Mutating an antibody Fv against an Aquabacterium DUF4936 family protein

The starting design is an antibody Fv that sits across the strands of a DUF4936 family protein from Aquabacterium sp., with its light chain reaching a helix. Every structure and binding outcome here comes from computational prediction, and none has been measured.

Target sequence: MANHRSLFIYYRVDADKVVPAHQAVARVQHALQRSVPGLQARLMRRSDGVQAGMTTQTWMEVYEHPQGIDPVWMQLLQEQVACLPAGLLGERHCETFEDMPALEFDAPR

Starting design: VH: EVQLVESGGGLVQPGGSLRLSCAASGFSSDILPYSWVRQAPGKGLEWVATIQEVLGSIYYLDSVKGRFTISRDSSKNTLYLQMNSLRAEDTAVYYCAPGSQNRLKYWGQGTLVTVSS VL: DIQMTQSPSSLSASVGDRVTITCKASQNVYNWLAWYQQKPGKAPKTLIYLASKLQTGVPSRFSGSGSGTDFTLTISSLQPEDFATYFCLQSWSPPYTFGQGTKVEIK

Co-folded model of the target and the binder:
């Protein structure tokens, strides 16, 4: 049975690197999606991190695939990120989450 | 330089309580997950608990659920393990180990907890 | 719960030997497997994570391989400082579980 987990990757980005970091991560995600059919990728940030005076933002990448998390495309992602300039992104932290079991409402008794 | 200093260990009777602390320095800790890992004398390693504040996730070993509480004070950059209803089998060296799900990246030197009558 | 079984429980080797330690998971852990080294009286040290990635500062004589249920830590040429106990850890599913350890001793 395929795993139904999603991969969450989060890190800090220095405020003065937001533009080049955004472009770099978007290119990585686009290339990964072209190489891995069915992969969905998102890039998000904490909304409170854009207030005046903030020196860093916290970003979140989310990856989902119908077949779940696969070491093969995880390795490809890691290789592409390793090609990014040193210090462009903060240390990347990984966590996995799975869907809660589906509930059936109005089910027959 | 990353430094992790555990404290709060000691000798306690069964049913007693202890609070362990781990003071961290030398890395960004406001989004880094933290774990406690223990090792009974002469035995292997056993994962105890993990806290991940950014995602709001907390996990415990089944045998400590309801007795142990992991928490963190970001203003002091300090991780805690509140241990209640201690049992002889909780006797171990307790390590503080920051790291995300893919690894325990850093390790403190540990603090000894002995539960004996 | 996912059980991790290491083999062998102990081994004796000489400096310069190739050492292989295996870890078997009772369920698929994909690549969510890390290796740690512990010397007597000391805290563990991270060697390998995500089955095969080398932690910064760890010598290249250490390597990891495998995915799914079968994993291997290899020391290509054993050095005096490598005599220690080695543990694997699965972090695919809580409770995260260590193997029982493999003690590597001087022959």
């Amino acid at each position: 049975m395929a795993n139904h987990r999603s991969l969450f990757i989060y890190y800090r980005v220095d405020a003065d690197k937001v533009v080049p970091a955004h472009q770099a991560v978007a290119r990585v995600q686009h290339a990964l999606q072209r190489s891995v059919p069915g992969l969905q990728a998102r890039l998000m940030r904490r909304s409170d991190g854009v207030q005046a005076g903030m020196t860093t933002q916290t970003w979140m990448e989310v990856y989902e695939h119908p077949q779940g998390i696969d070491p093969v495309w995880m390795q490809l992602l890691q290789e592409q990120v390793a090609c990014l300039p040193a210090g462009l992104l903060g240390e990347r932290h990984c966590e996995t989450f799975e869907d809660m079991p589906a509930l059936e409402f109005d089910a027959p008794r | 330089e990353v430094q992790l200093v555990e404290s709060g260990g000691g000798l306690v009777q069964p049913g007693g309580s202890l609070r362990l602390s781990c003071a961290a320095s030398g890395f960004s800790s406001d989004i880094l997950p933290y774990s406690w890992v223990r090792q009974a004398p002469g035995k292997g390693l056993e994962w105890v608990a993990t806290i991940q504040e950014v995602l709001g996730s907390i996990y415990y070993l089944d045998s400590v659920k309801g007795r142990f509480t992991i928490s963190r004070d970001s203003s002091k950059n300090t991780l805690y393990l509140q241990m209640n209803s201690l049992r002889a089998e909780d006797t171990a060296v307790y390590y503080c180990a920051p790291g995300s799900q893919n690894r325990l990246k850093y390790w403190g030197q540990g603090t000894l907890v002995t539960v004996s009558s | 719960d996912i059980q991790m079984t290491q083999s062998p429980s102990s081994l004796s080797a000489s400096v310069g030997d190739r050492v292989t330690i295996t870890c078997k998971a009772s369920q698929n852990v994909y690549n969510w497997l890390a290796w740690y080294q512990q010397k007597p009286g000391k805290a563990p040290k991270t060697l390998i994570y995500l089955a095969s990635k080398l932690q910064t500062g760890v010598p290249s004589r250490f390597s990891g391989s495998g995915s799914g249920t079968d994993f291997t830590l290899t020391i290509s040429s054993l050095q005096p400082e490598d005599f220690a106990t080695y543990f694997c850890l699965q972090s695919w599913s809580p409770p995260y579980t260590f193997g029982q350890g493999t003690k590597v001793e001087i022959k």

Numbering is sequential along each chain. Heavy-chain D30 forms a salt bridge with target R12, heavy-chain I31 and L32 gather around target H93, and CDR-H2 covers target Y10, M60, E95 and F97. In CDR-H3, Q101 pairs its backbone with that of target C94, while R103 and K105 form salt bridges with target E91. Light-chain W32 rests against target L7, M74, C94 and T96. This design is the first reference, and any mutant that improves on the reference replaces it.

The first mutant changes heavy-chain S to K at position 100, which is predicted to be very harmful. The small CDR-H3 serine lies against target H93. With lysine, the complex has no reliable pose, so its contacts are unknown, but a long, charged side chain may not fit so close to the strand.

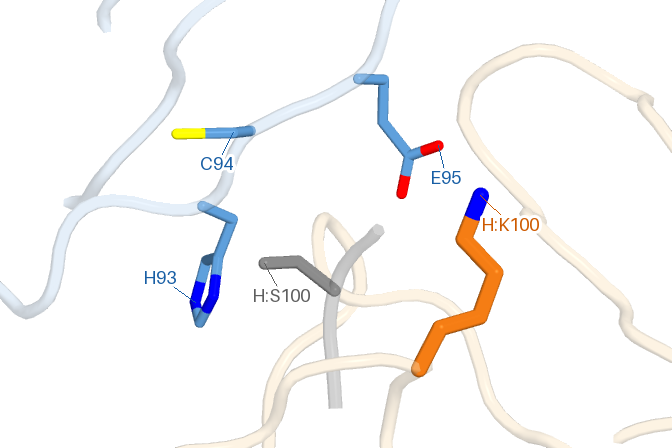
Heavy-chain S to K at position 100, overlaid on the reference pose, with the old side chain gray, the new one orange and target H93, C94 and E95 blue. Dashes in these pictures mark polar contacts in a single prediction; the description keeps to bonds found in a majority of the models.

Heavy-chain L to I at position 55, in CDR-H2, is predicted to be harmful. Leucine touches target M60, E95 and F97, whereas isoleucine misses M60. Branching nearer the backbone probably suits this mostly hydrophobic patch less well.

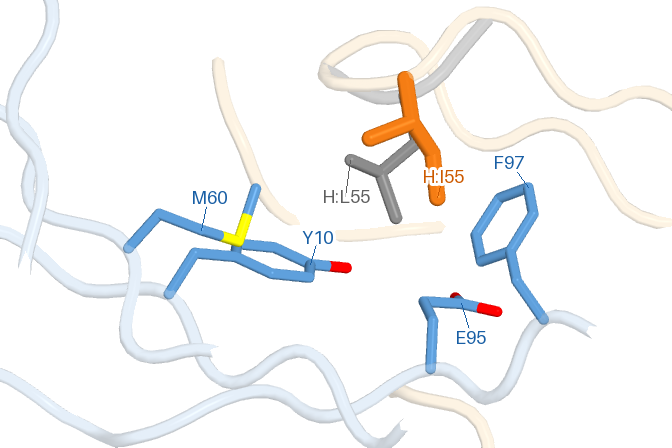
Heavy-chain L to I at position 55, beside target Y10, M60, E95 and F97.

The next mutant combines heavy-chain S to T at position 57, light-chain Y to F at position 30 and light-chain W to F at position 32. The predicted harm is large. Threonine settles closer to target F97, and light-chain F30 trades target N3 for I69. The smaller ring at light-chain 32 loses target L7 and C94, a plausible cost, although the mutations cannot be separated.

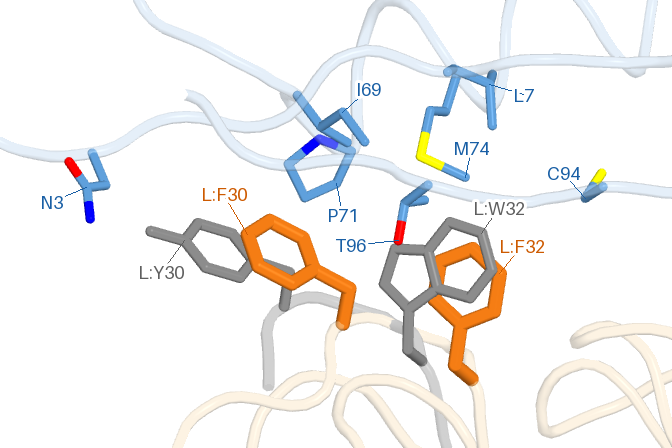
Light-chain W to F at position 32 and Y to F at position 30, with target N3, L7, I69, P71, M74, C94 and T96.

Changing heavy-chain Q to R at position 52 is predicted to be helpful. The CDR-H2 glutamine hydrogen-bonds to target Y10 and leans on both Y10 and E95. Arginine gives up Y10 but forms a salt bridge with E95, suggesting that matching this negative charge is worth more. This mutant becomes the reference.

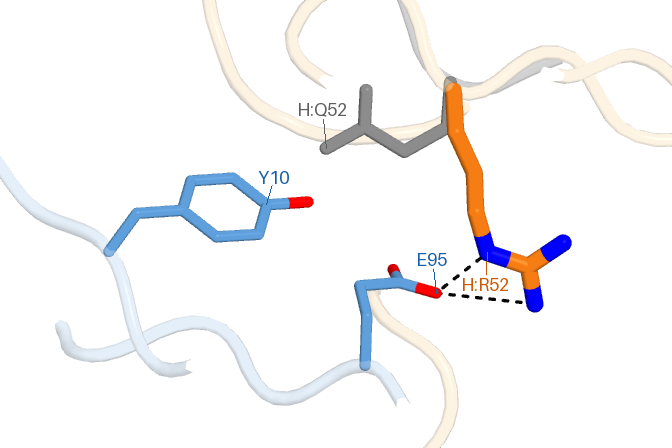
Heavy-chain Q to R at position 52, near target Y10 and E95.

For heavy-chain V to F at position 54, the predicted effect is helpful. Valine meets only target Y10, while the aromatic ring extends from CDR-H2 to target R46 and T58 as well, probably burying more surface. F54 joins R52 in the reference.

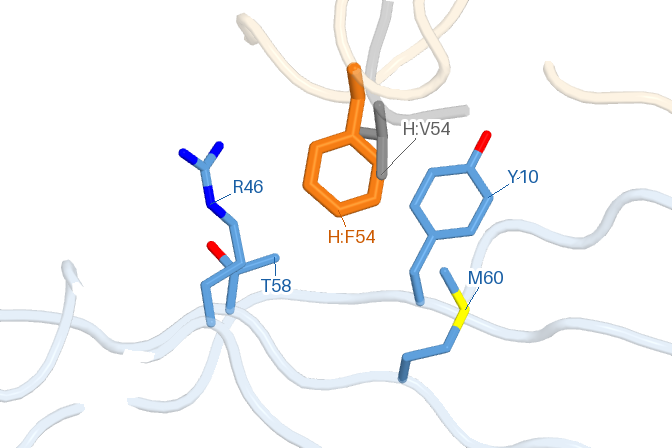
Heavy-chain V to F at position 54, among target Y10, R46, T58 and M60.

Heavy-chain L to Y at position 32, in CDR-H1, is predicted to be harmless, with no real gain. Tyrosine keeps leucine's contact with target H93 and adds packing and a hydrogen bond to target E91. Heavy-chain R103 loses its salt bridge to that glutamate, so the changes may cancel. The reference is unchanged.

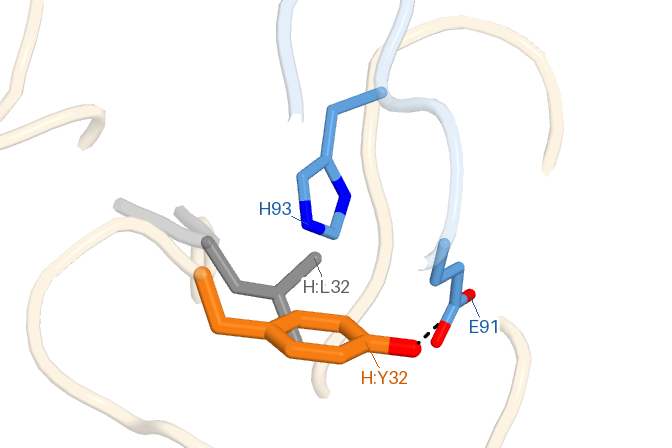
Heavy-chain L to Y at position 32, beside target E91 and H93.

Heavy-chain L to Y at position 32, F to V at position 54 and Y to F at position 106 are together predicted to be helpful. Y32 again bonds to target E91 as heavy-chain R103 lets go, V54 falls back to target Y10 alone, and neither ring at position 106 in CDR-H3 makes lasting target contact. Heavy-chain P33 now meets target H93, and heavy-chain L55 exchanges target Y10 for F8 and M60, while heavy-chain Q101 loses a backbone hydrogen bond to target E95.

Better seating of the loops may be responsible, but the contacts do not clearly explain why a combination that undoes a helpful mutation comes out ahead. The new reference carries heavy-chain Y32, R52 and F106, with valine restored at 54.

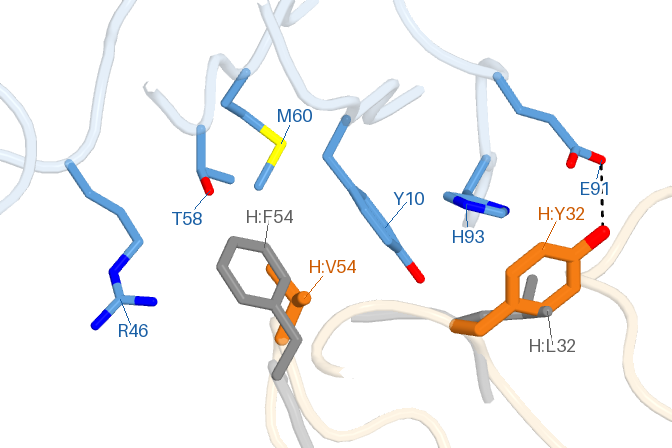
Heavy-chain F to V at position 54 and L to Y at position 32, with target Y10, R46, T58, M60, E91 and H93.

Mutating heavy-chain L to P at position 55 is predicted to do severe harm. Leucine spans target F8, M60, E95 and F97, of which proline retains only F97. Its short ring likely lacks the reach, and may also distort the loop.

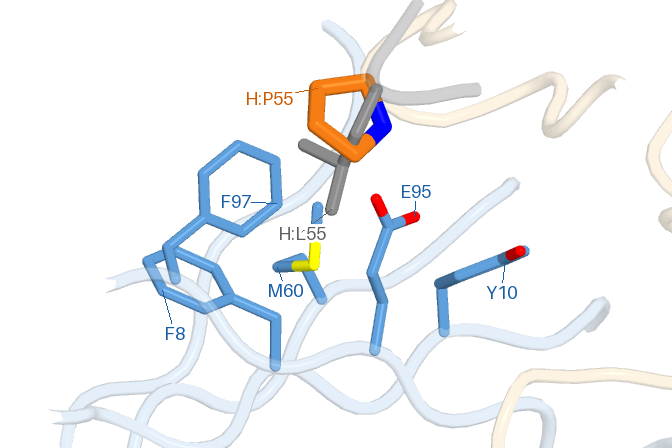
Heavy-chain L to P at position 55, facing target F8, Y10, M60, E95 and F97.

Heavy-chain D to F at position 30 is predicted to be strongly harmful. The salt bridge to target R12 disappears, and the ring only grazes target R12, R46 and T58. Heavy-chain P33 also leaves target H93, and heavy-chain L55 leaves target F8 and M60. The charge pair may help hold both loops in place.

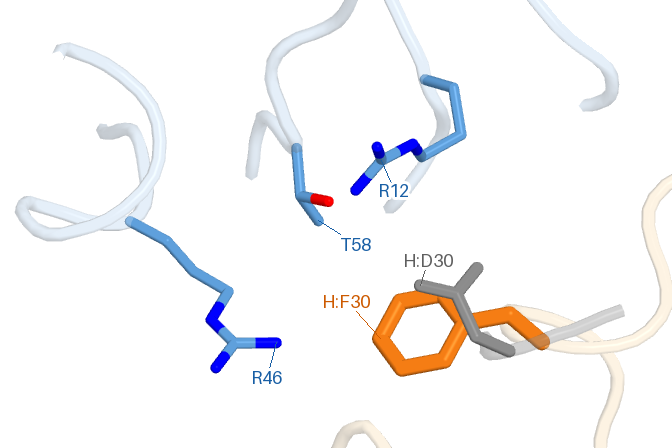
Heavy-chain D to F at position 30, near target R12, R46 and T58.

With heavy-chain I to R at position 31, the predicted effect is very harmful. Isoleucine nestles against target Y11, R12 and H93. Arginine instead lies against target R46, with its positive charge near both R12 and R46, so repulsion probably compounds the lost packing.

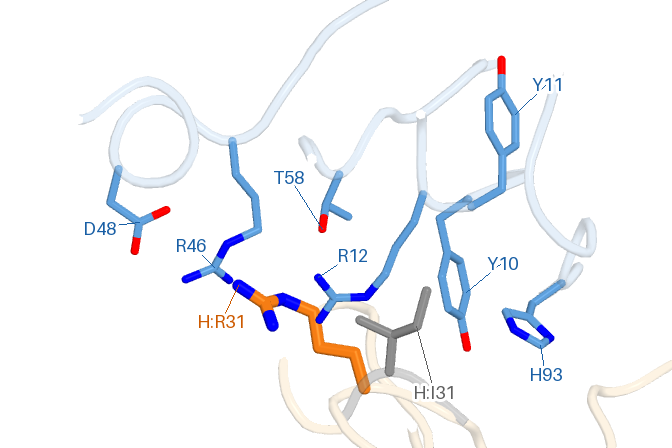
Heavy-chain I to R at position 31, with target Y11, R12, R46 and H93 among the residues drawn.

Another mutant joins heavy-chain L to M at position 55, heavy-chain S to N at position 100 and light-chain W to Y at position 32, and is predicted to be highly harmful. Methionine preserves leucine's partners. Asparagine swaps serine's hydrogen bond to the target C94 backbone for bonds to target E91, H93 and the R92 backbone, and heavy-chain Q101 loses its backbone pairing with C94. Of tryptophan's partners, tyrosine keeps only target M74. Loosening around C94 could explain the result, though no single mutation can be blamed.

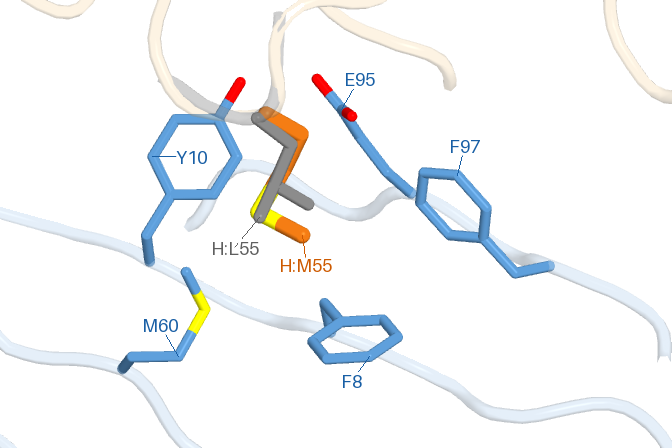
Heavy-chain L to M at position 55, beside target F8, Y10, M60, E95 and F97.

Heavy-chain V to P at position 54 is predicted to be harmful. Both residues touch target Y10, and heavy-chain Q101 even gains packing against target C94, so the contacts do not account for the decline. Proline may constrain CDR-H2 unfavorably.

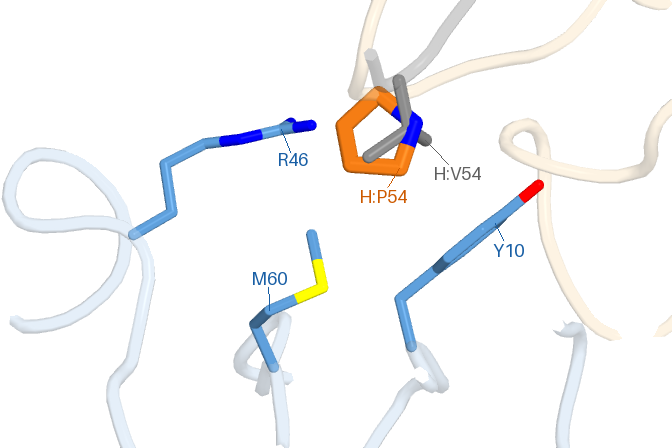
Heavy-chain V to P at position 54, near target Y10, R46 and M60.

Combining heavy-chain I to S at position 31, heavy-chain L to F at position 55 and light-chain Y to V at position 30 is predicted to be very harmful. Phenylalanine keeps leucine's contacts and adds target Y10, but serine merely brushes target Y10 and H93, and valine loses target N3. The hydrogen bond from heavy-chain S57 to target E95 also goes. Losing isoleucine's bulk against target Y11, R12 and H93 is one likely contributor.

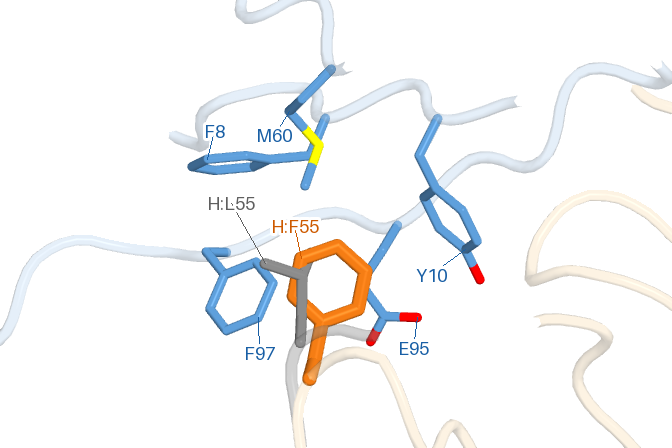
Heavy-chain L to F at position 55, among target F8, Y10, M60, E95 and F97.

For heavy-chain P to V at position 33, heavy-chain L to V at position 55 and light-chain S to A at position 93, the joint prediction is severe harm. In the reference, the proline touches target H93, the leucine covers the patch around target F97, and the serine hydrogen-bonds to target R5. Alanine has no hydroxyl and valine is shorter than leucine, but the mutant's placement is too uncertain to show what fails.

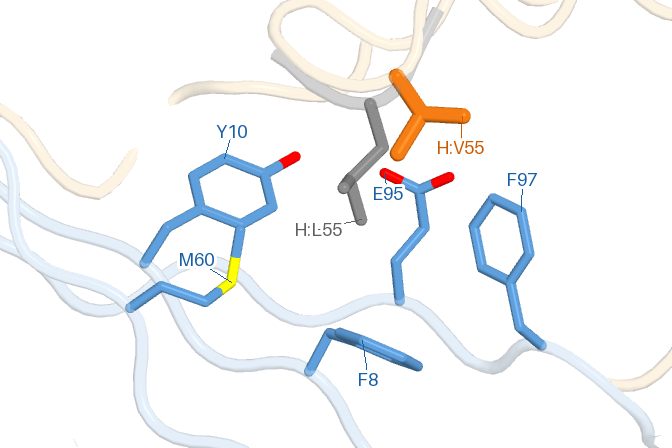
Heavy-chain L to V at position 55, overlaid on the reference pose with target F8, Y10, M60, E95 and F97.

Heavy-chain I to V at position 31 comes with heavy-chain S to N at position 100 and light-chain L to D at position 50, a set predicted to be strongly harmful. Valine only skims the surface that isoleucine covers. Asparagine again leaves target C94, bonding to H93 and the R92 backbone. In CDR-L2, aspartate trades packing against target M74 for a hydrogen bond to target Q78. The new polar contacts apparently do not repay the losses.

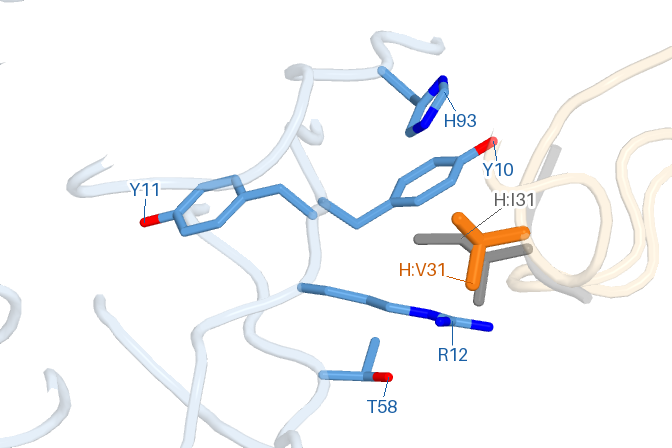
Heavy-chain I to V at position 31, beside target Y10, Y11, R12, T58 and H93.

Taken together, heavy-chain D to R at position 30, heavy-chain N to E at position 102 and light-chain S to Y at position 93 are predicted to do great harm. Arginine forfeits the salt bridge to target R12 and finds no stable partner. Glutamate scarcely reaches target C94, where asparagine rests, and tyrosine loses serine's hydrogen bond to target R5. Charge reversal near R12 is a reasonable suspect, though all three may contribute.

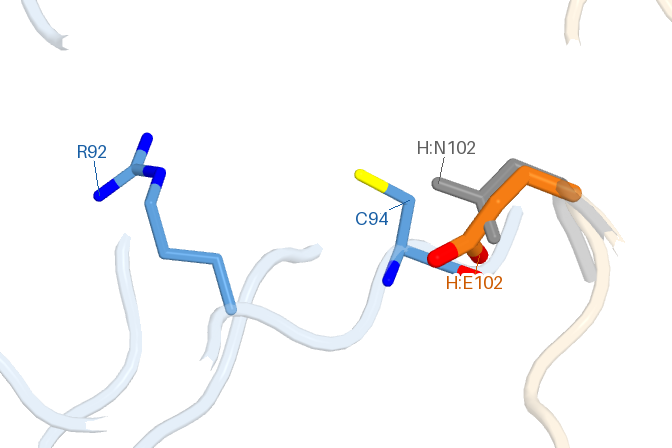
Heavy-chain N to E at position 102, near target R92 and C94.

The best design overall carries heavy-chain L to Y at position 32, Q to R at position 52 and Y to F at position 106. Its interface is modelled with confidence, and it is predicted to be far better than the start.

Final design: VH: EVQLVESGGGLVQPGGSLRLSCAASGFSSDIYPYSWVRQAPGKGLEWVATIREVLGSIYYLDSVKGRFTISRDSSKNTLYLQMNSLRAEDTAVYYCAPGSQNRLKFWGQGTLVTVSS VL: DIQMTQSPSSLSASVGDRVTITCKASQNVYNWLAWYQQKPGKAPKTLIYLASKLQTGVPSRFSGSGSGTDFTLTISSLQPEDFATYFCLQSWSPPYTFGQGTKVEIK

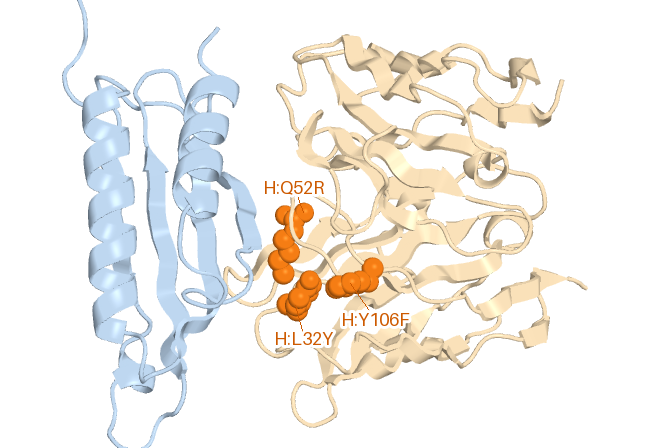
The whole final complex, with the target pale blue, the binder pale orange and the side chains that differ from the start as orange spheres.

Against this target, the predictions favor complementary charges: aspartate at heavy-chain 30 for target R12, and arginine at heavy-chain 52 beside target E95, although the final model shows that pair packing without a salt bridge. Target E91 is met by heavy-chain K105 and Y32, but neither Y32 nor heavy-chain F106 is shown to help alone.

They also favor well-fitted hydrophobic side chains: isoleucine at heavy-chain 31 against target Y11, R12 and H93, and leucine at heavy-chain 55 across target F8, M60 and F97. Heavy-chain 54 accepts valine or phenylalanine against target Y10. Tryptophan appears preferable at light-chain 32, on evidence from combined mutations only. Along target H93 to T96, the preferred arrangement is a small serine at heavy-chain 100, with heavy-chain Q101 paired to the C94 backbone. The predictions argue against proline at heavy-chain 54 or 55, lysine at heavy-chain 100, and positive charge facing target R12 and R46.